The target is pyridoxine/pyridoxamine 5'-phosphate oxidase from the Terrabacteria group, possibly just one domain of it: MLHVFYFTTNRSSMRVKQYINNTKACIYFCDKRFFRGVMLKGTMEVLQDNNSKEMIWQEGDTMYYSKGAIDPDYCVLKFTAESGRFYSNFKSEDLDC

The starting binder is a nanobody, numbered sequentially along its chain: QVQLQESGGGLVQAGGSLRLSCAASGSDLGISRMGWYRQAPGKQRELLASISNYGTERYADSVKDRFTISRDNAKNTVYLQINSLKPEDTAVYYCNSKGRLSPGGFQVYWGQGTQVTVSS

Predicted starting complex, target first:
Amino acid sequence: MLHVFYFTTNRSSMRVKQYINNTKACIYFCDKRFFRGVMLKGTMEVLQDNNSKEMIWQEGDTMYYSKGAIDPDYCVLKFTAESGRFYSNFKSEDLDC
Amino acid sequence: QVQLQESGGGLVQAGGSLRLSCAASGSDLGISRMGWYRQAPGKQRELLASISNYGTERYADSVKDRFTISRDNAKNTVYLQINSLKPEDTAVYYCNSKGRLSPGGFQVYWGQGTQVTVSS
Repeated sequence: MLHVFYFTTNRSSMRVKQYINNTKACIYFCDKRFFRGVMLKGTMEVLQDNNSKEMIWQEGDTMYYSKGAIDPDYCVLKFTAESGRFYSNFKSEDLDC
Repeated sequence: QVQLQESGGGLVQAGGSLRLSCAASGSDLGISRMGWYRQAPGKQRELLASISNYGTERYADSVKDRFTISRDNAKNTVYLQINSLKPEDTAVYYCNSKGRLSPGGFQVYWGQGTQVTVSS
């Protein structure tokens, strides 16, 4: 079962400031064509080390971060899911991660 | 979905060379950056080199003059040539890759590792 997810964002964003102060987070994946979705609750960590930033770096990210993976505004987030809820046709089921 | 298998490790005398291979199976590898790492006992896993699906290479400063990463997309395999080996290079060597998630984000896949032991 997949329970760890990585994202990229700007270090200067309000979102990163909020996660530094409170790691509780949720994310939602949806398929609106079929009225299905999954909400995951968990913790979001801000990763600042170069190893994590290099691991997640994509070649096209240079469009947004001209200094590459060491760009000070390039930021990696690690979400660890702890629980979730599956939604389908207006009904739902709880999930453990 | 993605499985990674490292090979090519072993015992080698100082000054020697090895070519490590990371064979990937699964559907998500064609556009992923893949990387090589190592972990010595009691130490943190460290990044050595990475390569994009377009062949763009990056190296840690500590190894950039001795290690070369390369990629064979037809075989879904990434290689690490490790030359001029020193006892300090003794470690388990790991490869990784990341898979894209719809609608966004990534998962990271790791191999089980291959042991490199350099004798003096």

The structures and the effects on binding all come from prediction, so they are informed guesses and not measurements.

The first trial is V108L, in the binder's CDR3. The starting design, our first incumbent, has no reliable placement on the target, so we cannot say what the valine touches. The swap ranks worse. Leucine adds a carbon, but the complex stays uncertain.

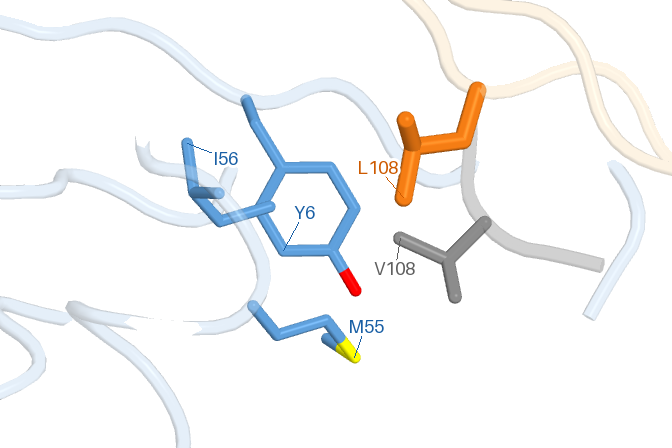
V108L near target Y6, M55 and I56, with the old side chain gray, the new one orange and target residues blue. The close-ups each come from a single predicted structure, whose polar contacts are dashed; a bond that most other predictions lack is treated as absent in the text.

Next comes R58K in CDR2, where the arginine has no known partner. Predicted affinity decreases. Lysine keeps the charge but offers fewer hydrogen bond donors; without a trustworthy structure, we cannot tell whether that matters.

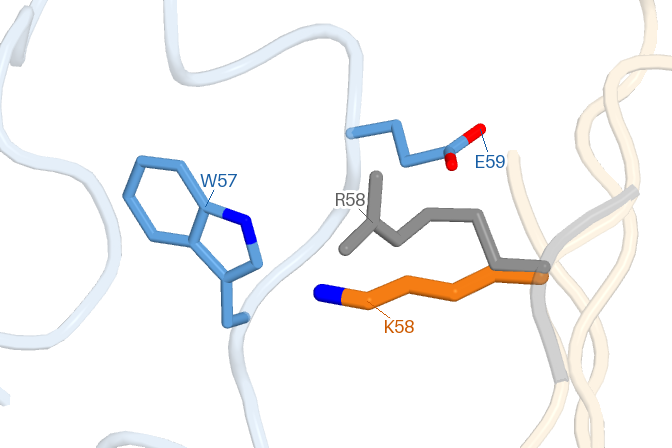
R58K near target W57 and E59, with the old binder overlaid on the new pose.

R100L trades a CDR3 arginine, also without defined contacts, for a hydrophobic side chain. This is a predicted loss, and the binder still finds no definite site.

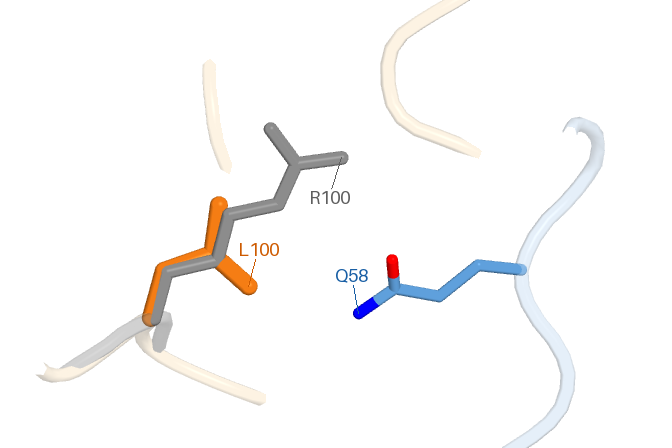
R100L near target Q58.

G104Y+Q107F puts aromatic rings at two CDR3 positions whose partners are unknown. The pair underperforms in silico. The extra hydrophobic surface does not settle the placement, and we cannot blame either swap alone.

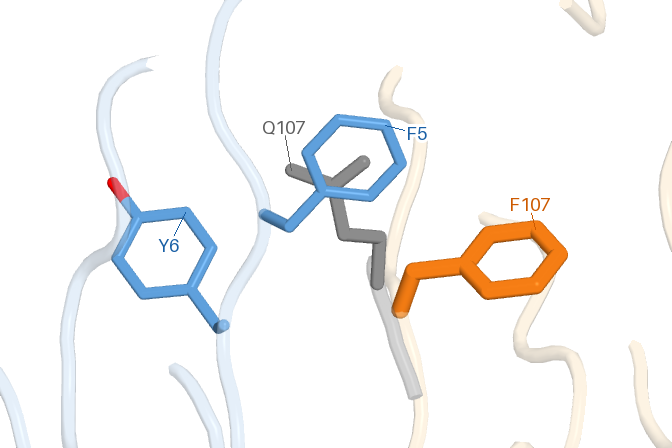
Q107F near target F5 and Y6, with the old binder overlaid on the new pose.

At the base of CDR3, N96D replaces an amide of uncertain role with a similarly sized acid. It ranks worse, with no dependable contacts to explain why.

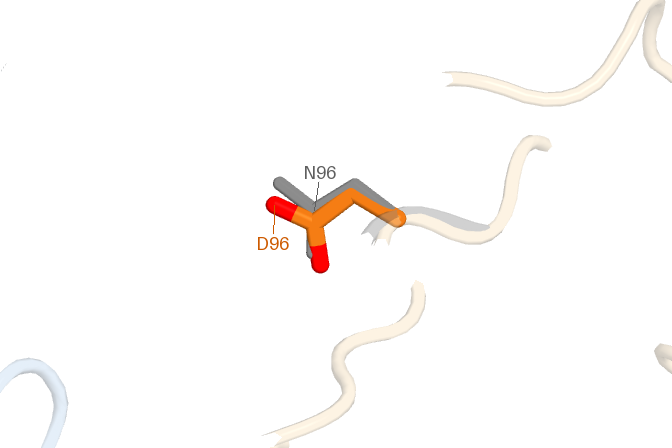
N96D, with the old binder overlaid on the new pose and no target residue close enough to draw.

L101G removes a CDR3 side chain for which we have no contacts to go on. The result is a predicted loss. Glycine gives up packing surface and loosens a loop, and either could contribute, though the docking remains unresolved.

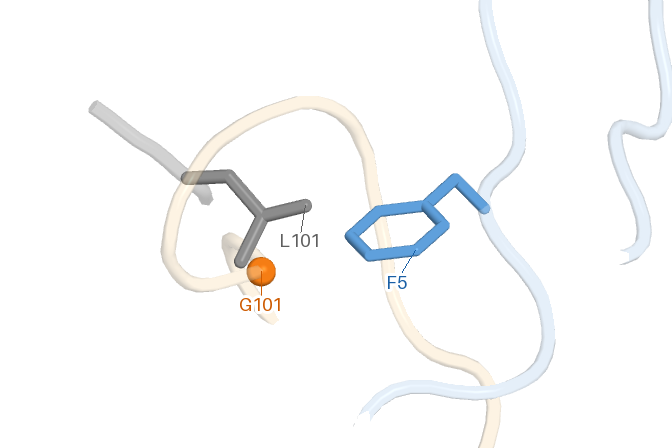
L101G near target F5.

R100S+V108T puts small hydroxyl side chains at two CDR3 positions, again with no established partners. Predicted affinity decreases. The complex is still ill defined, so the starting design remains the incumbent.

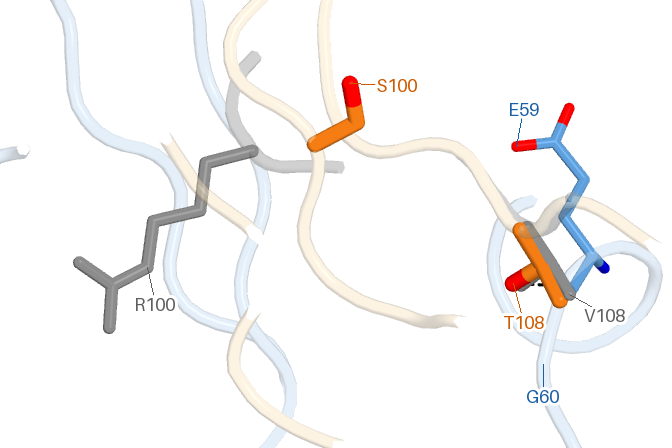
R100S+V108T near target E59 and G60, with the old binder overlaid on the new pose.

F106Y adds a hydroxyl to a CDR3 ring whose position on the target is unknown. It outperforms in silico and becomes the incumbent. We now have a credible complex: binder Y106 pairs backbone to backbone with target Y6, in a strand, and packs against target I56 and Q58. The ring may suit this partly greasy, partly polar spot, but the contacts do not show what the hydroxyl adds.

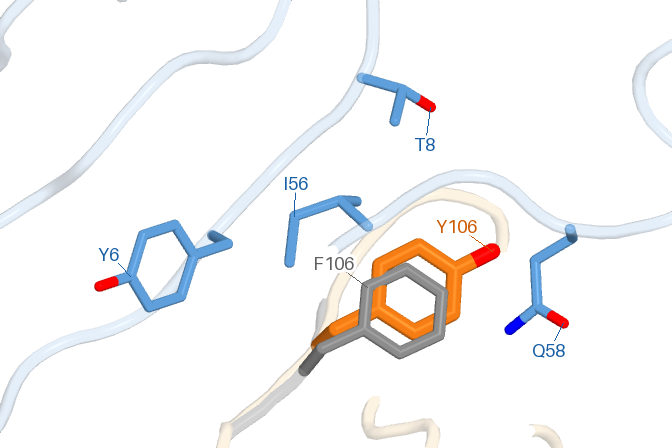
F106Y with target Y6, T8, I56 and Q58.

Y54N shrinks a CDR2 residue that has no persistent contact with the target. The ranking is essentially unchanged. Asparagine finds no partner either, which probably explains the indifference, and the incumbent keeps its tyrosine.

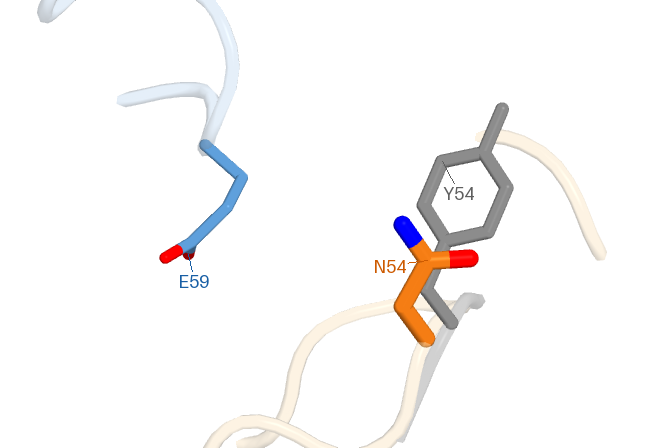
Y54N near target E59.

In CDR1, R33K replaces an arginine that only grazes target W57 and E59. Predicted affinity increases, and we keep the swap. The lysine hydrogen bonds to the backbone of target E54 and W57, so its compact charged tip plausibly fits among these carbonyls better than a broad guanidinium. Nearby, binder Y54 now rests on target E59, while binder K98 exchanges a bond to the target M55 backbone for one to target Q58.

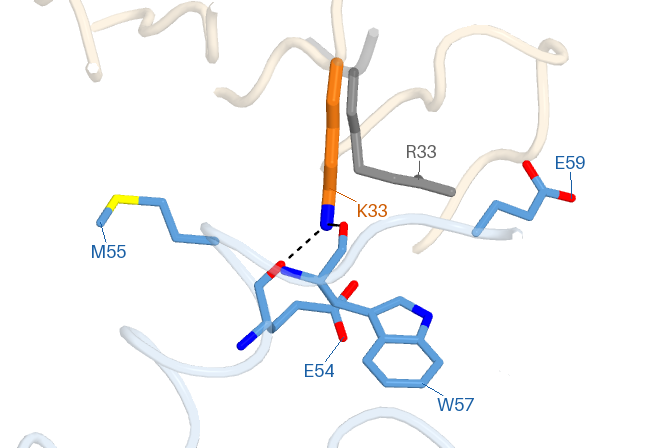
R33K with target E54, M55, W57 and E59.

Y106I puts a branched aliphatic residue in place of the CDR3 tyrosine that pairs with target Y6 and lies against target I56. The predicted loss is large. The binder no longer docks convincingly, which suggests that hydrophobicity alone is not enough here.

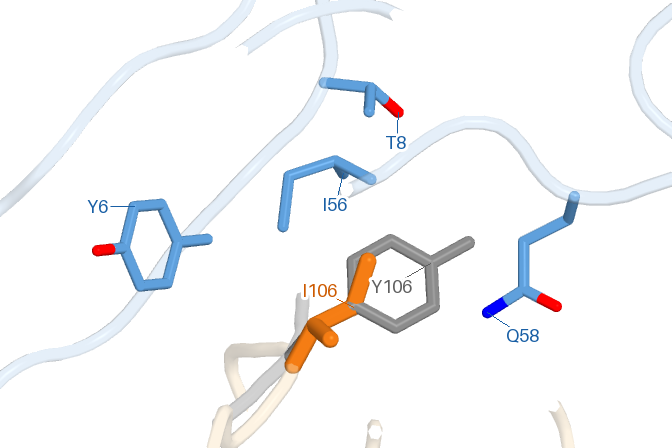
Y106I near target Y6, T8, I56 and Q58.

S32V changes a CDR1 serine with no lasting target contact. It ranks better and is carried forward. The valine packs on target Q58 and hydrogen bonds to it through its own backbone, while binder K33 also reaches the backbone of target M55. A small branched side chain may help seat this loop.

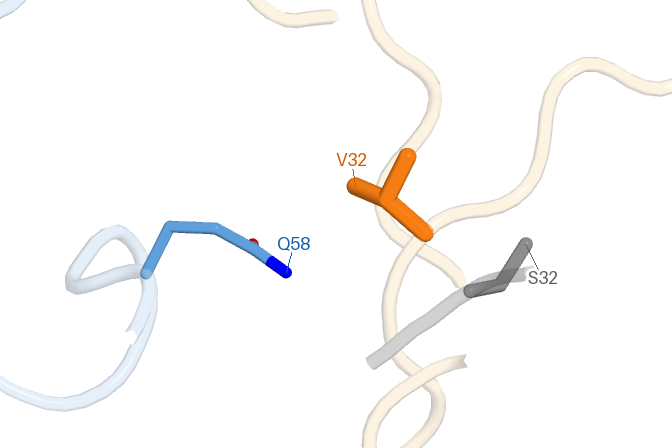
S32V with target Q58.

Y106H tries a smaller, more polar ring where the tyrosine meets target Y6 and I56. Predicted affinity decreases sharply. Histidine keeps both contacts, but binder V32 lets go of target Q58, and binder K98 loses its bond to the target W57 backbone. Perhaps the tyrosine helps position the rest of the interface.

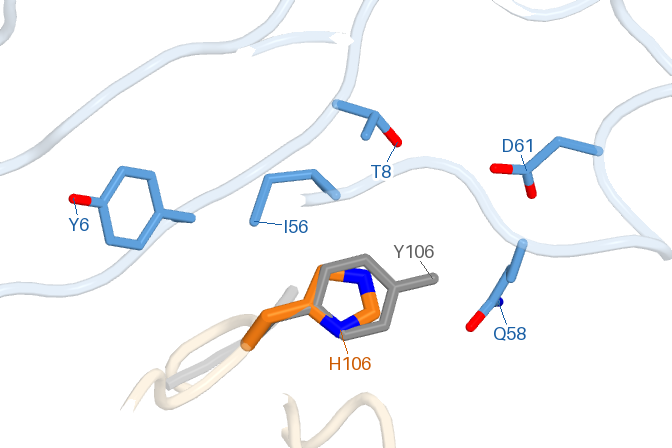
Y106H with target Y6, T8, I56, Q58 and D61.

S52M+R58L alters two CDR2 residues: the serine hydrogen bonds to target E59, and the arginine packs on target E54 and forms a salt bridge with it. Together the swaps underperform in silico. Methionine packs on target Q58 and E59, while leucine holds on to nothing. These acids likely prefer polar partners, although we cannot divide the cost between the swaps.

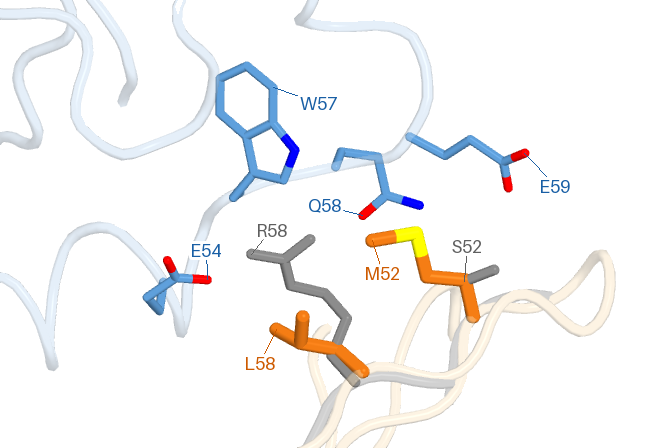
S52M+R58L with target E54, W57, Q58 and E59.

Back in CDR3, we have G104H+Q107V. The glycine pairs with the backbone of target T8, and the glutamine lies on target F5. This is a predicted gain, and both swaps join the incumbent. Histidine keeps the backbone pairing and adds a side-chain hydrogen bond to T8. Valine packs on target L2 as well as F5, and binder Y109 also reaches L2. Valine's liking for strands and hydrophobic neighbors may help, as may the new bond, but neither swap is tested alone.

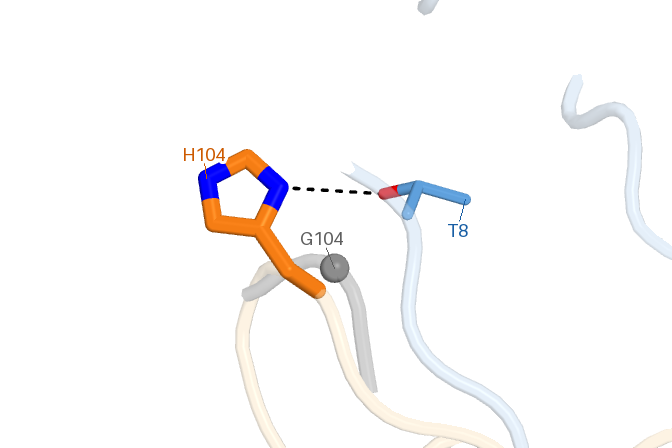
G104H with target T8.

Y106R places a long, charged side chain where the tyrosine pairs with target Y6 and packs on target I56. It ranks far worse. Yet arginine keeps those contacts, packs on target Y6 and Q58, hydrogen bonds to Q58 and forms a salt bridge with target D61. Binder H104 gains a bond to the target T8 backbone, while binder K98 shifts onto target M55 and loses its hold on target I56 and W57. The new contacts apparently cannot replace tyrosine's fit, so a busier interface need not be a better one.

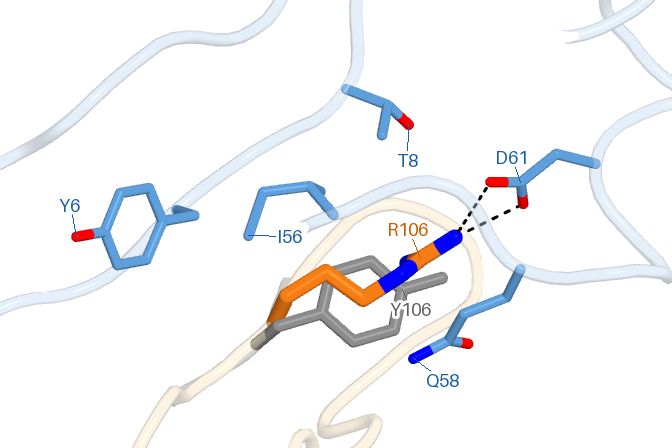
Y106R with target Y6, T8, I56, Q58 and D61.

G30N+K98V combines swaps in CDR1 and CDR3. The glycine has no regular partner, whereas the lysine packs on target I56 and hydrogen bonds to target Q58 and the backbone of I56 and W57. The pair outperforms in silico and is kept. Asparagine makes no stable contact, and valine merely brushes target M55 and Q58. Binder L47 gains packing on target E54, while binder V32 stops packing on Q58. These contacts do not explain the gain. Burying the lysine's charge may have been costly, but the swaps are not separated.

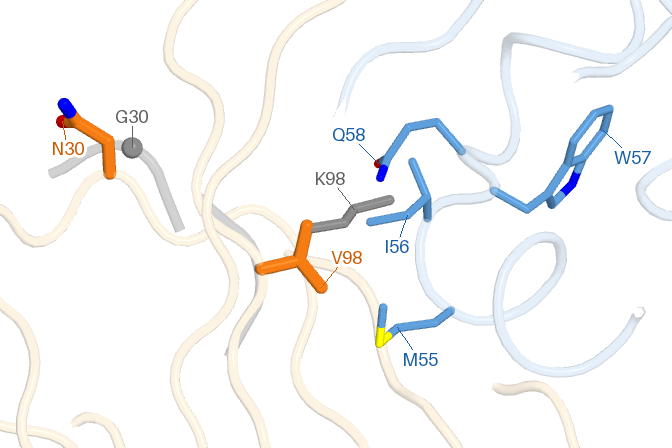
G30N+K98V with target M55, I56, W57 and Q58.

The best design overall carries G30N, S32V, R33K, K98V, G104H, F106Y and Q107V. It ranks far better than the start and has a confidently predicted interface: QVQLQESGGGLVQAGGSLRLSCAASGSDLNIVKMGWYRQAPGKQRELLASISNYGTERYADSVKDRFTISRDNAKNTVYLQINSLKPEDTAVYYCNSVGRLSPHGYVVYWGQGTQVTVSS

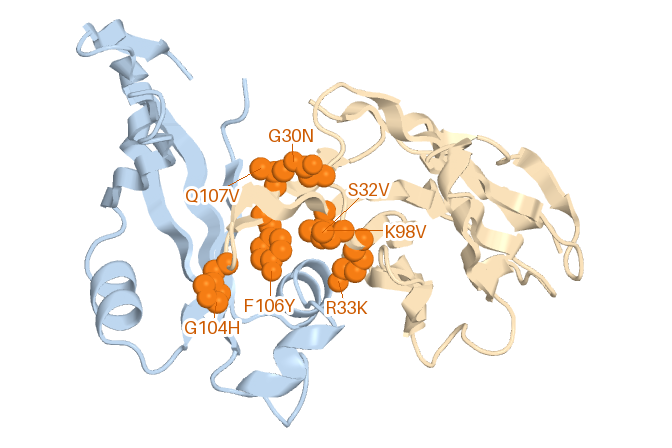
The final complex, with the target pale blue, the binder pale orange and side chains that differ from the start as orange spheres.

So what does this target want? The predictions favor a CDR3 that runs along its strand, with binder positions 104 and 106 pairing with the backbone of target T8 and Y6. Tyrosine at 106, packed on target I56 and Q58, is the clearest preference, and histidine at 104 supplies a polar partner for T8. Around them, hydrophobic binder residues cover hydrophobic target residues: L101 on F5, V107 on L2 and F5, V108 on Y6 and M55, Y109 on L2, and framework W110 on M55.

Along the target's helical side, the predictions favor mostly polar partners. Binder K33 bonds to the backbone of target E54, M55 and W57, binder S52 and T56 bond to target E59, and binder R58 forms a salt bridge with target E54. The framework adds L47 against target E54 and a backbone bond from R45 to target N51. Valine is favored at binder position 32 and, together with N30, at 98.

The predictions argue against phenylalanine, isoleucine, histidine or arginine at binder position 106, against making 52 and 58 hydrophobic together, and, less firmly, against stripping the side chain from 101.